Mutating a minibinder against an Actinomycetota ROK family protein

The target was a ROK family protein from an Actinomycetota bacterium, possibly a single domain of it.

Target sequence: MNDADMQGCAVVQGQGLEFVMTLGTGVGTALFNEGRLLPHLELSHGPFRRGETTDVALGNSARQAVGNEKWTKRVRKSIDHFHEMLWFDHLYVGGGNAKHLSASDVGPKGRLILNSAGILGGVRIWDLHTEDS

Starting binder sequence: MNEEQKEKYKSRTKEIFKKGIEILEKRPAEENEGERFKLKNRAELYLYILQMGGEVSEEKVRSFRSRLKKAKGSEELIEILKEIIELV

Computed backbone of the complex, before any changes:
């Protein structure tokens, strides 16, 4: 069970197709259908740009090399590509580098999972409870 | 997924596969890596959803997954996708 699986188990709501991305050294992914974890798909190992996989292009080394602004554009592009592929109903974005993103970066179906209080304060208070009540 | 959502998901997935087949047939093979990646993963996801709904056996899903992993080019993938479209 990878980091995306573990974070997903803590936050998914059990409704529809739910996609989890974790942004750290590399990119972790997990899918949940009706609250149940699906067998792993190798989503982060696909092509992203110029012979690089998503895992490489969005990984921490890439972020340090290109800076947070360009890296964030890559994250948004990746989310768009995954939505076209998967048609997920909800997205959860976590991992150590999620702190460099804003709520608008993850789109209207997205929520940030932050492991540190105060990084995106308003989003943290609001995120999971407003959707399932 | 409720029954309405499931039928919409199936219809959309078949549409994606049909459009993807057209793209794979029309574009040079070297331009199709991204499209093949998208279609393979969508197909695996679709198979899991059908299996969870009891519409396709675990054995058949494993067989299709193996073929998807082994497919190296567009022609092989197109054949597999056409079969998957006809499952339900």
């Amino acid at each position: 069970m990878n980091d995306a699986d573990m974070q997903g188990c803590a936050v998914v709501q059990g409704q529809g197709l739910e996609f989890v991305m974790t942004l750290g050294t590399g990119v972790g992914t997990a899918l949940f259908n009706e609250g149940r974890l699906l067998p792993h798909l190798e989503l982060s190992h696909g092509p992203f740009r110029r012979g690089e996989t998503t895992d490489v292009a969005l990984g921490n080394s890439a972020r340090q090399a290109v800076g947070n602004e360009k890296w964030t554009k890559r994250v948004r592009k990746s989310i768009d590509h995954f939505h076209e592929m998967l048609w997920f109903d909800h997205l959860y974005v976590g991992g150590g580098n999620a702190k460099h993103l804003s709520a608008s970066d993850v789109g209207p179906k997205g929520r940030l999972i932050l492991n540190s209080a105060g990084i995106l304060g308003g989003v943290r208070i609001w995120d999971l409870h407003t959707e399932d009540s | 997924m409720n029954e309405e959502q499931k039928e919409k998901y199936k219809s959309r997935t078949k549409e994606i596969f049909k459009k993807g087949i057209e793209i794979l047939e029309k574009r040079p093979a070297e331009e199709n890596e991204g499209e093949r990646f998208k279609l393979k993963n969508r197909a695996e996801l679709y198979l899991y959803i059908l299996q969870m709904g009891g519409e396709v056996s675990e054995e058949k899903v494993r067989s299709f997954r193996s073929r998807l992993k082994k497919a190296k080019g567009s022609e092989e993938l197109i054949e597999i996708l056409k079969e998957i479209i006809e499952l339900v």

All structures and binding effects described here were predicted by computation, and none was measured.

When Met52 to Val was introduced into the starting binder's second helix, predicted binding declined sharply. Methionine had lain against the target's Asn33 and Arg36, whereas valine made no lasting contact. The short, branched side chain probably could not reach them.

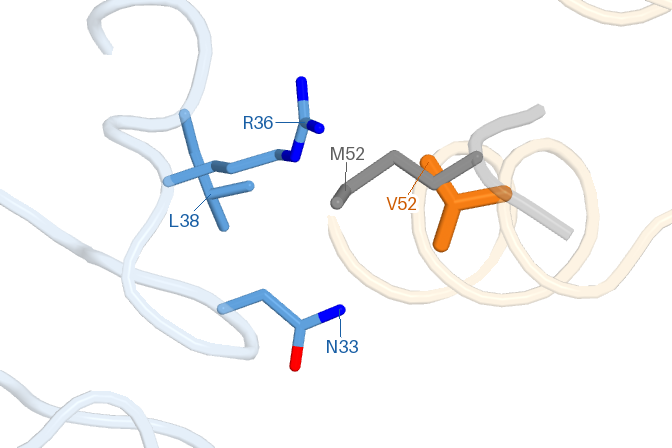
Binder Met52 to Val beside target Asn33, Arg36 and Leu38, with the old side chain gray, the new one orange and target residues blue. In every panel, a dashed line is a polar contact in that particular model; the text follows the consensus of the predictions, so the two can differ.

In a word, the prediction for Lys38 to Ala, also in the second helix, was worse. Both side chains touched the target's Met85, so the contacts did not readily explain the decline. Losing a positive charge near the target's Glu84 may have mattered.

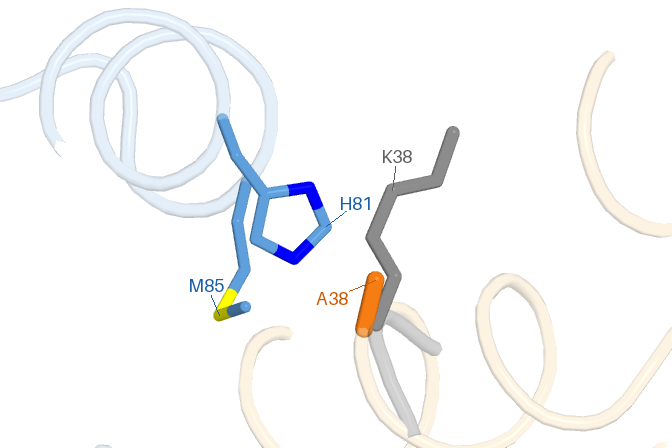
Binder Lys38 to Ala, with target His81 and Met85.

With Arg42 to Met, one turn along, the complex was predicted to form less readily. Arginine had hydrogen-bonded to the backbone of target Met85 and Leu86, while methionine only rested against Met85. Those backbone groups likely needed a donor, which methionine's side chain lacks.

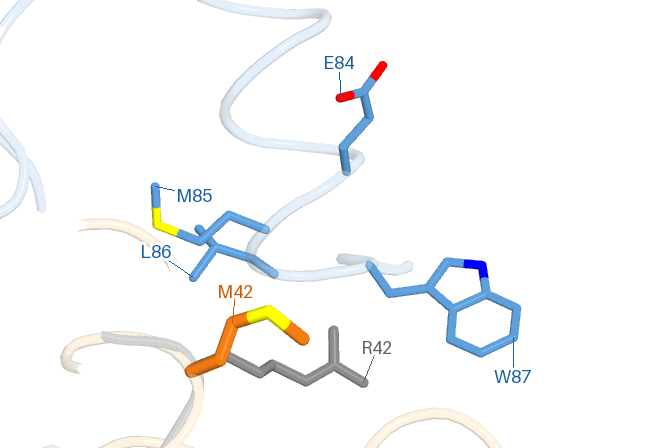
Binder Arg42 to Met, with target Glu84, Met85, Leu86 and Trp87.

The bottom line on Met52 to Arg was much poorer predicted binding. No reliable bound structure emerged to compare with methionine's packing on target Asn33 and Arg36. Repulsion from Arg36 was a possible cause. The starting binder remained the current lead.

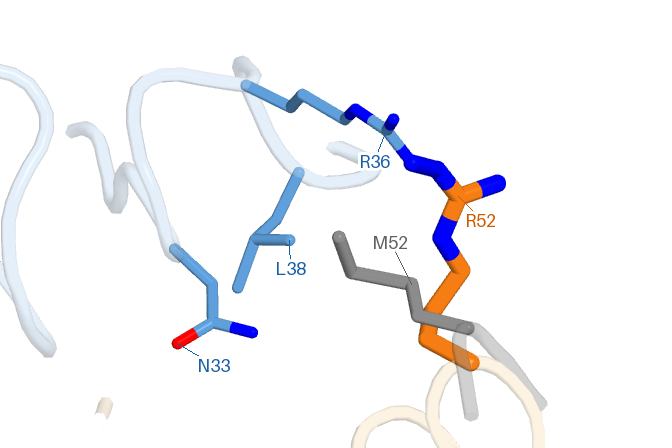
Binder Met52 to Arg, with target Asn33, Arg36 and Leu38.

When Tyr48 to Leu was introduced into the second helix, predicted binding improved. Leucine kept tyrosine's contact with target Pro39. Elsewhere, binder Lys38 gained a salt bridge to target Glu84, Arg42 met target Trp87 and Ile49 met target Asn33, although the binder's Met1 lost its backbone hydrogen bond to target Glu34. The smaller hydrophobic side chain may have let the helix settle more snugly. This design became the current lead.

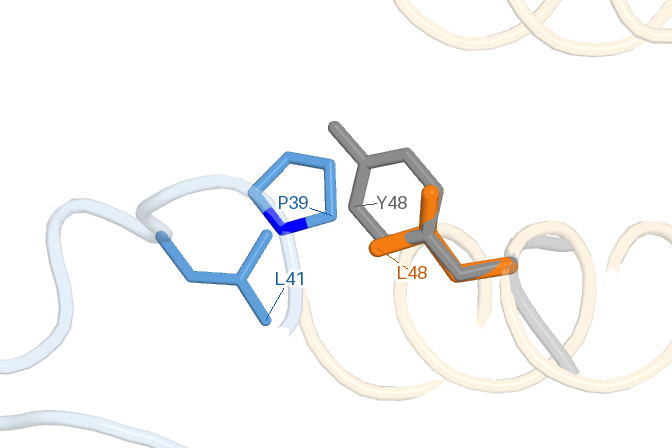
Binder Tyr48 to Leu, with target Pro39 and Leu41.

Summed up in a word, Met52 to Gln was predicted to be better. Glutamine preserved the packing against target Asn33 and Arg36 and added a hydrogen bond to the Asn33 backbone. An uncharged amide with similar reach seemed to suit this polar patch. The mutation joined Leu48 in the current lead.

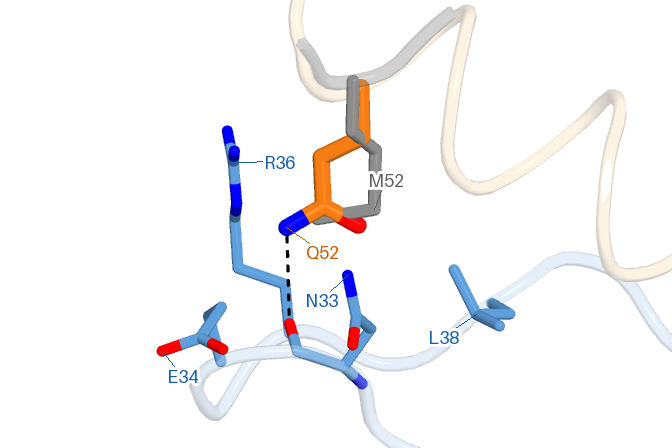
Binder Met52 to Gln, with target Asn33, Glu34, Arg36 and Leu38.

With Glu15 to Ser in the first helix and Arg65 to Lys in the third, the complex was predicted to form more readily. Glu15 had made no persistent contact, and serine only grazed target Trp87. Lysine gave up arginine's hydrogen bond to the backbone of target His40, and binder Gln52 lost its packing and backbone bond at target Asn33.

The gains lay along the first helix, where Lys8 formed a salt bridge with target Asp89 and Tyr9 hydrogen-bonded to target Asn33 and Glu34. Removing a negative charge may have eased that helix toward the target, but neither mutation was tested alone. Both were carried into the current lead.

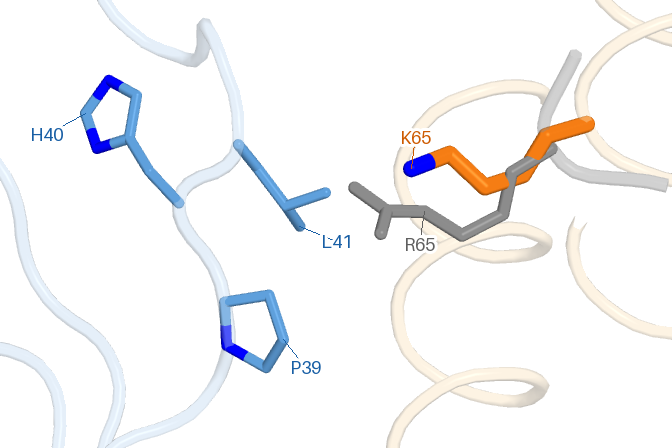
Binder Arg65 to Lys, with target Pro39, His40 and Leu41.

For Leu45 to Met, in the second helix, the upshot was far poorer predicted binding. Leucine had nestled against target Leu17 and Leu86, and methionine reached Leu31 as well. However, the binder's Lys8 salt bridge and Tyr9 hydrogen bonds disappeared. The longer side chain may have shifted the binder enough to loosen its first helix.

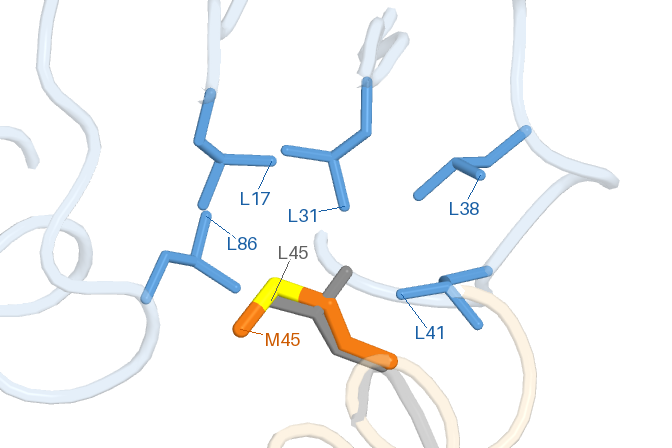
Binder Leu45 to Met, with target Leu17, Leu31, Leu38, Leu41 and Leu86.

When Glu33 to Asp and Arg42 to Gln were introduced into the second helix, predicted binding fell steeply. The shorter aspartate lost glutamate's contact with target Pro47. Glutamine bonded to the backbone of target Glu84 and Met85 in place of Leu86, and binder Phe37 came away from target Leu43 and His45. Either shortening could have been responsible.

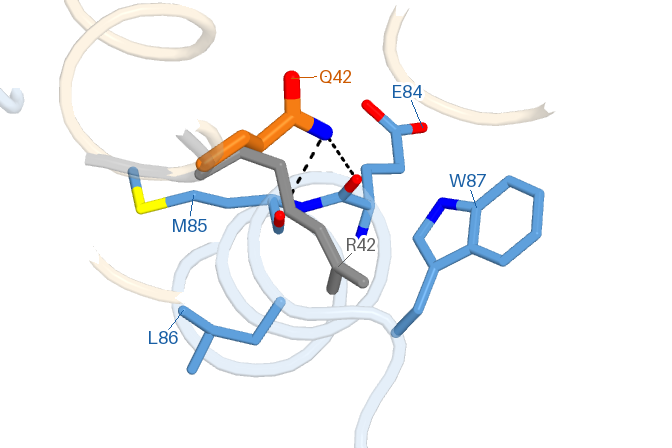
Binder Arg42 to Gln, with target Glu84, Met85, Leu86 and Trp87.

The short verdict on Leu48 to Val with Ile49 to Val was much worse predicted binding. Val48 kept target Pro39 but traded Leu41 for Leu38, while Val49 only brushed target Asn33, against which isoleucine had packed. The binder's Lys8 and Tyr9 bonds were also lost. Together, the valines probably left this stretch underfilled.

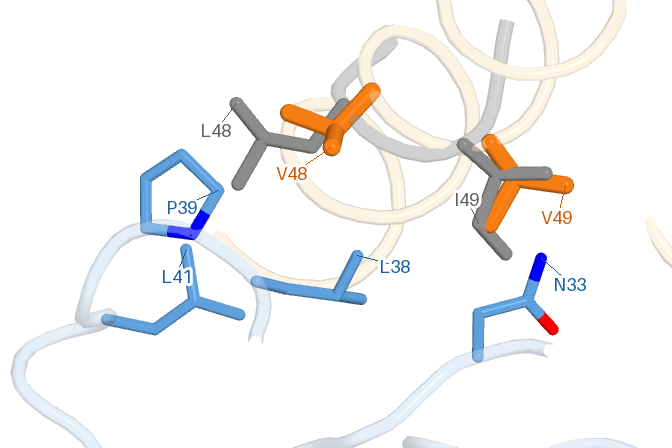
Binder Leu48 to Val and Ile49 to Val, with target Asn33, Leu38, Pro39 and Leu41.

With Gln52 to Ser, the complex was predicted to form about as readily. In the current lead, glutamine hydrogen-bonded to target Asn33 and leaned on Arg36 and Leu38. Serine instead made a backbone hydrogen bond with Arg36. Length was thus apparently dispensable for a neutral, polar residue, so size alone could not account for the earlier valine result. Gln52 was retained.

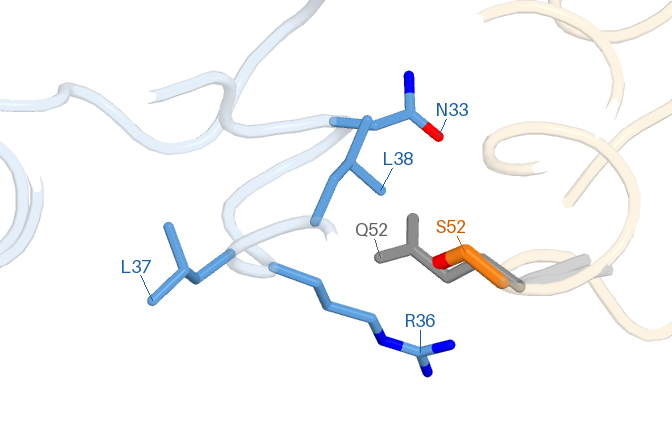
Binder Gln52 to Ser, with target Asn33, Arg36, Leu37 and Leu38.

The bottom line on Arg12 to Lys with Phe37 to Tyr was substantially poorer predicted binding. In the first helix, lysine still lay against target Trp87 but lacked arginine's hydrogen bond to its backbone and salt bridge to Asp89. In the second, tyrosine kept target Gly46, Pro47 and Met85, lost His45, and exchanged packing on Leu43 for a bond to its backbone. The binder's Lys8 and Tyr9 bonds went too. Losing arginine's multiple donors was a plausible cause, but the added hydroxyl could not be ruled out.

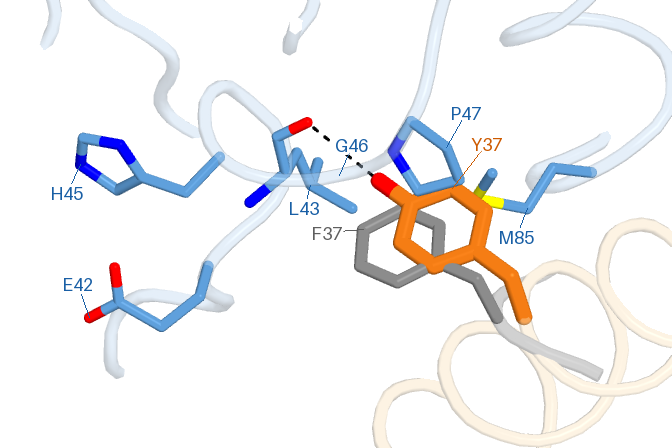
Binder Phe37 to Tyr, with target Glu42, Leu43, His45, Gly46, Pro47 and Met85.

When Gly34 to Arg and Glu44 to Arg were introduced into the second helix, predicted binding held roughly steady. Glycine had scarcely met target Pro47, whereas Arg34 reached target His81 and hydrogen-bonded to the backbone of target Phe48. Arg44 lay against target Leu41 as glutamate had, while binder Phe37 lost target His45. Both sites may have been tolerant, or the effects may have cancelled. Neither mutation was kept.

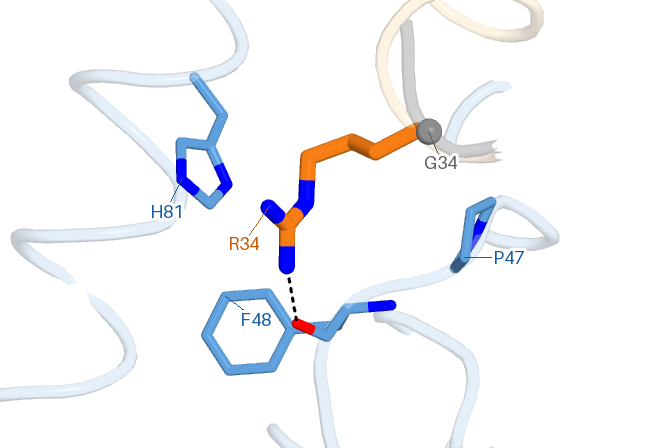
Binder Gly34 to Arg, with target Pro47, Phe48 and His81.

Put briefly, Arg42 to Leu with Leu48 to Phe was predicted to be far worse. Leu42 could not replace arginine's hydrogen bond to the target Leu86 backbone and only skimmed Met85. Phe48 kept leucine's contacts with target Pro39 and Leu41, but the binder's Lys8 and Tyr9 bonds vanished. The result fitted the earlier declines on replacing Arg42 and the gain on removing a ring at position 48, without separating the two.

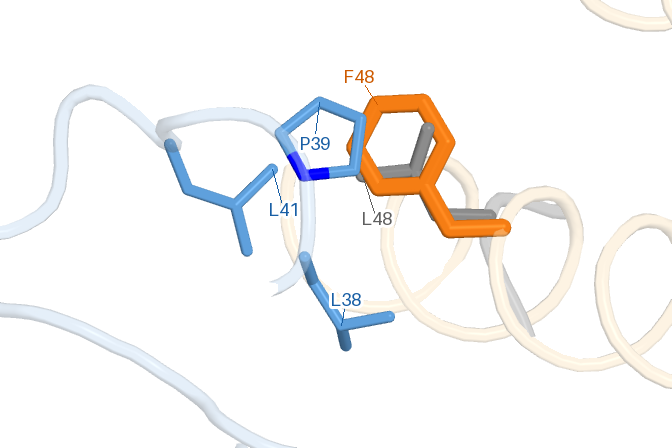
Binder Leu48 to Phe, with target Leu38, Pro39 and Leu41.

With the reversion Gln52 to Met, the complex was predicted to form much less readily. Methionine packed against target Asn33 and Arg36 but lacked glutamine's hydrogen bond, and binder Leu48 slipped off target Leu41. This reinforced the inference that position 52 favored a neutral polar group.

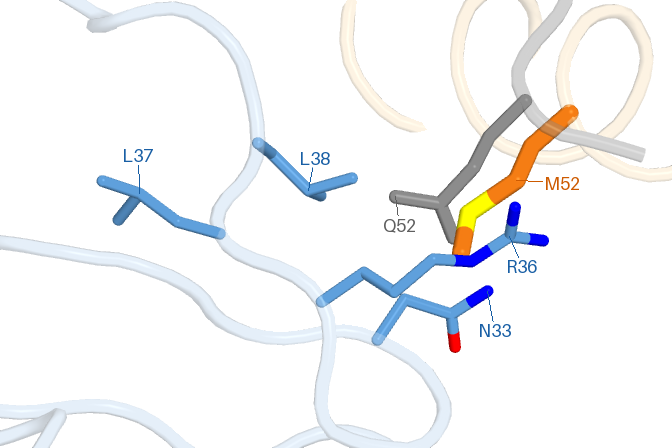
Binder Gln52 to Met, with target Asn33, Arg36, Leu37 and Leu38.

For Ile49 to Thr, the upshot was far poorer predicted binding. Threonine hardly reached target Asn33, where isoleucine had rested. Binder Gln52 regained its packing and backbone bond there, but the Lys8 and Tyr9 bonds were lost. As the valine design had hinted, isoleucine's hydrophobic bulk probably helped position the neighboring first helix.

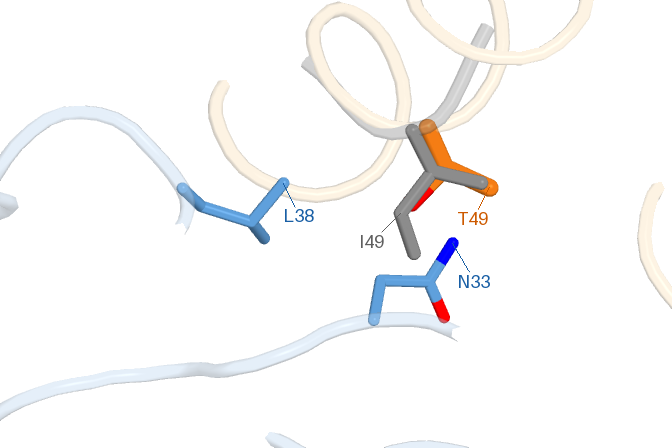
Binder Ile49 to Thr, with target Asn33 and Leu38.

The best design overall carried Glu15 to Ser, Tyr48 to Leu, Met52 to Gln and Arg65 to Lys. Its predicted binding was far better than the starting binder's, and its interface was modelled with confidence.

Final binder sequence: MNEEQKEKYKSRTKSIFKKGIEILEKRPAEENEGERFKLKNRAELYLLILQQGGEVSEEKVRSFKSRLKKAKGSEELIEILKEIIELV

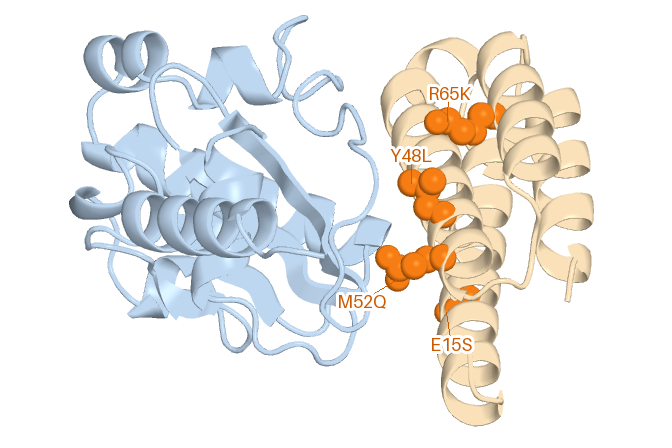
The whole final complex, with the target pale blue, the binder pale orange and the side chains that differ from the start as orange spheres.

The predictions favored a binder whose second helix laid well-fitted hydrophobic side chains on the target: Leu45 against target Leu17 and Leu86, Leu48 against Pro39 and Leu41, and Ile49 against Asn33. Binder Phe37, never changed alone, covered target Leu43, His45 to Pro47, and Met85. Around these, the predictions favored arginine at binder position 42 for the target's Leu86 backbone, lysine at 38 near Glu84, and a neutral polar residue at 52 beside Asn33 and Arg36. The first helix added Lys8 and Arg12 at target Asp89, Arg12 and Ile16 on Trp87, and Tyr9 at Asn33 and Glu34.

The predictions disfavored alanine at binder position 38, replacement of Arg42, methionine at 45, tyrosine at 48, threonine at 49, and hydrophobic or positive residues at 52. They also argued against judging a mutation by its own contacts alone, since many of the steepest declines came with loss of the first helix's Lys8 and Tyr9 bonds.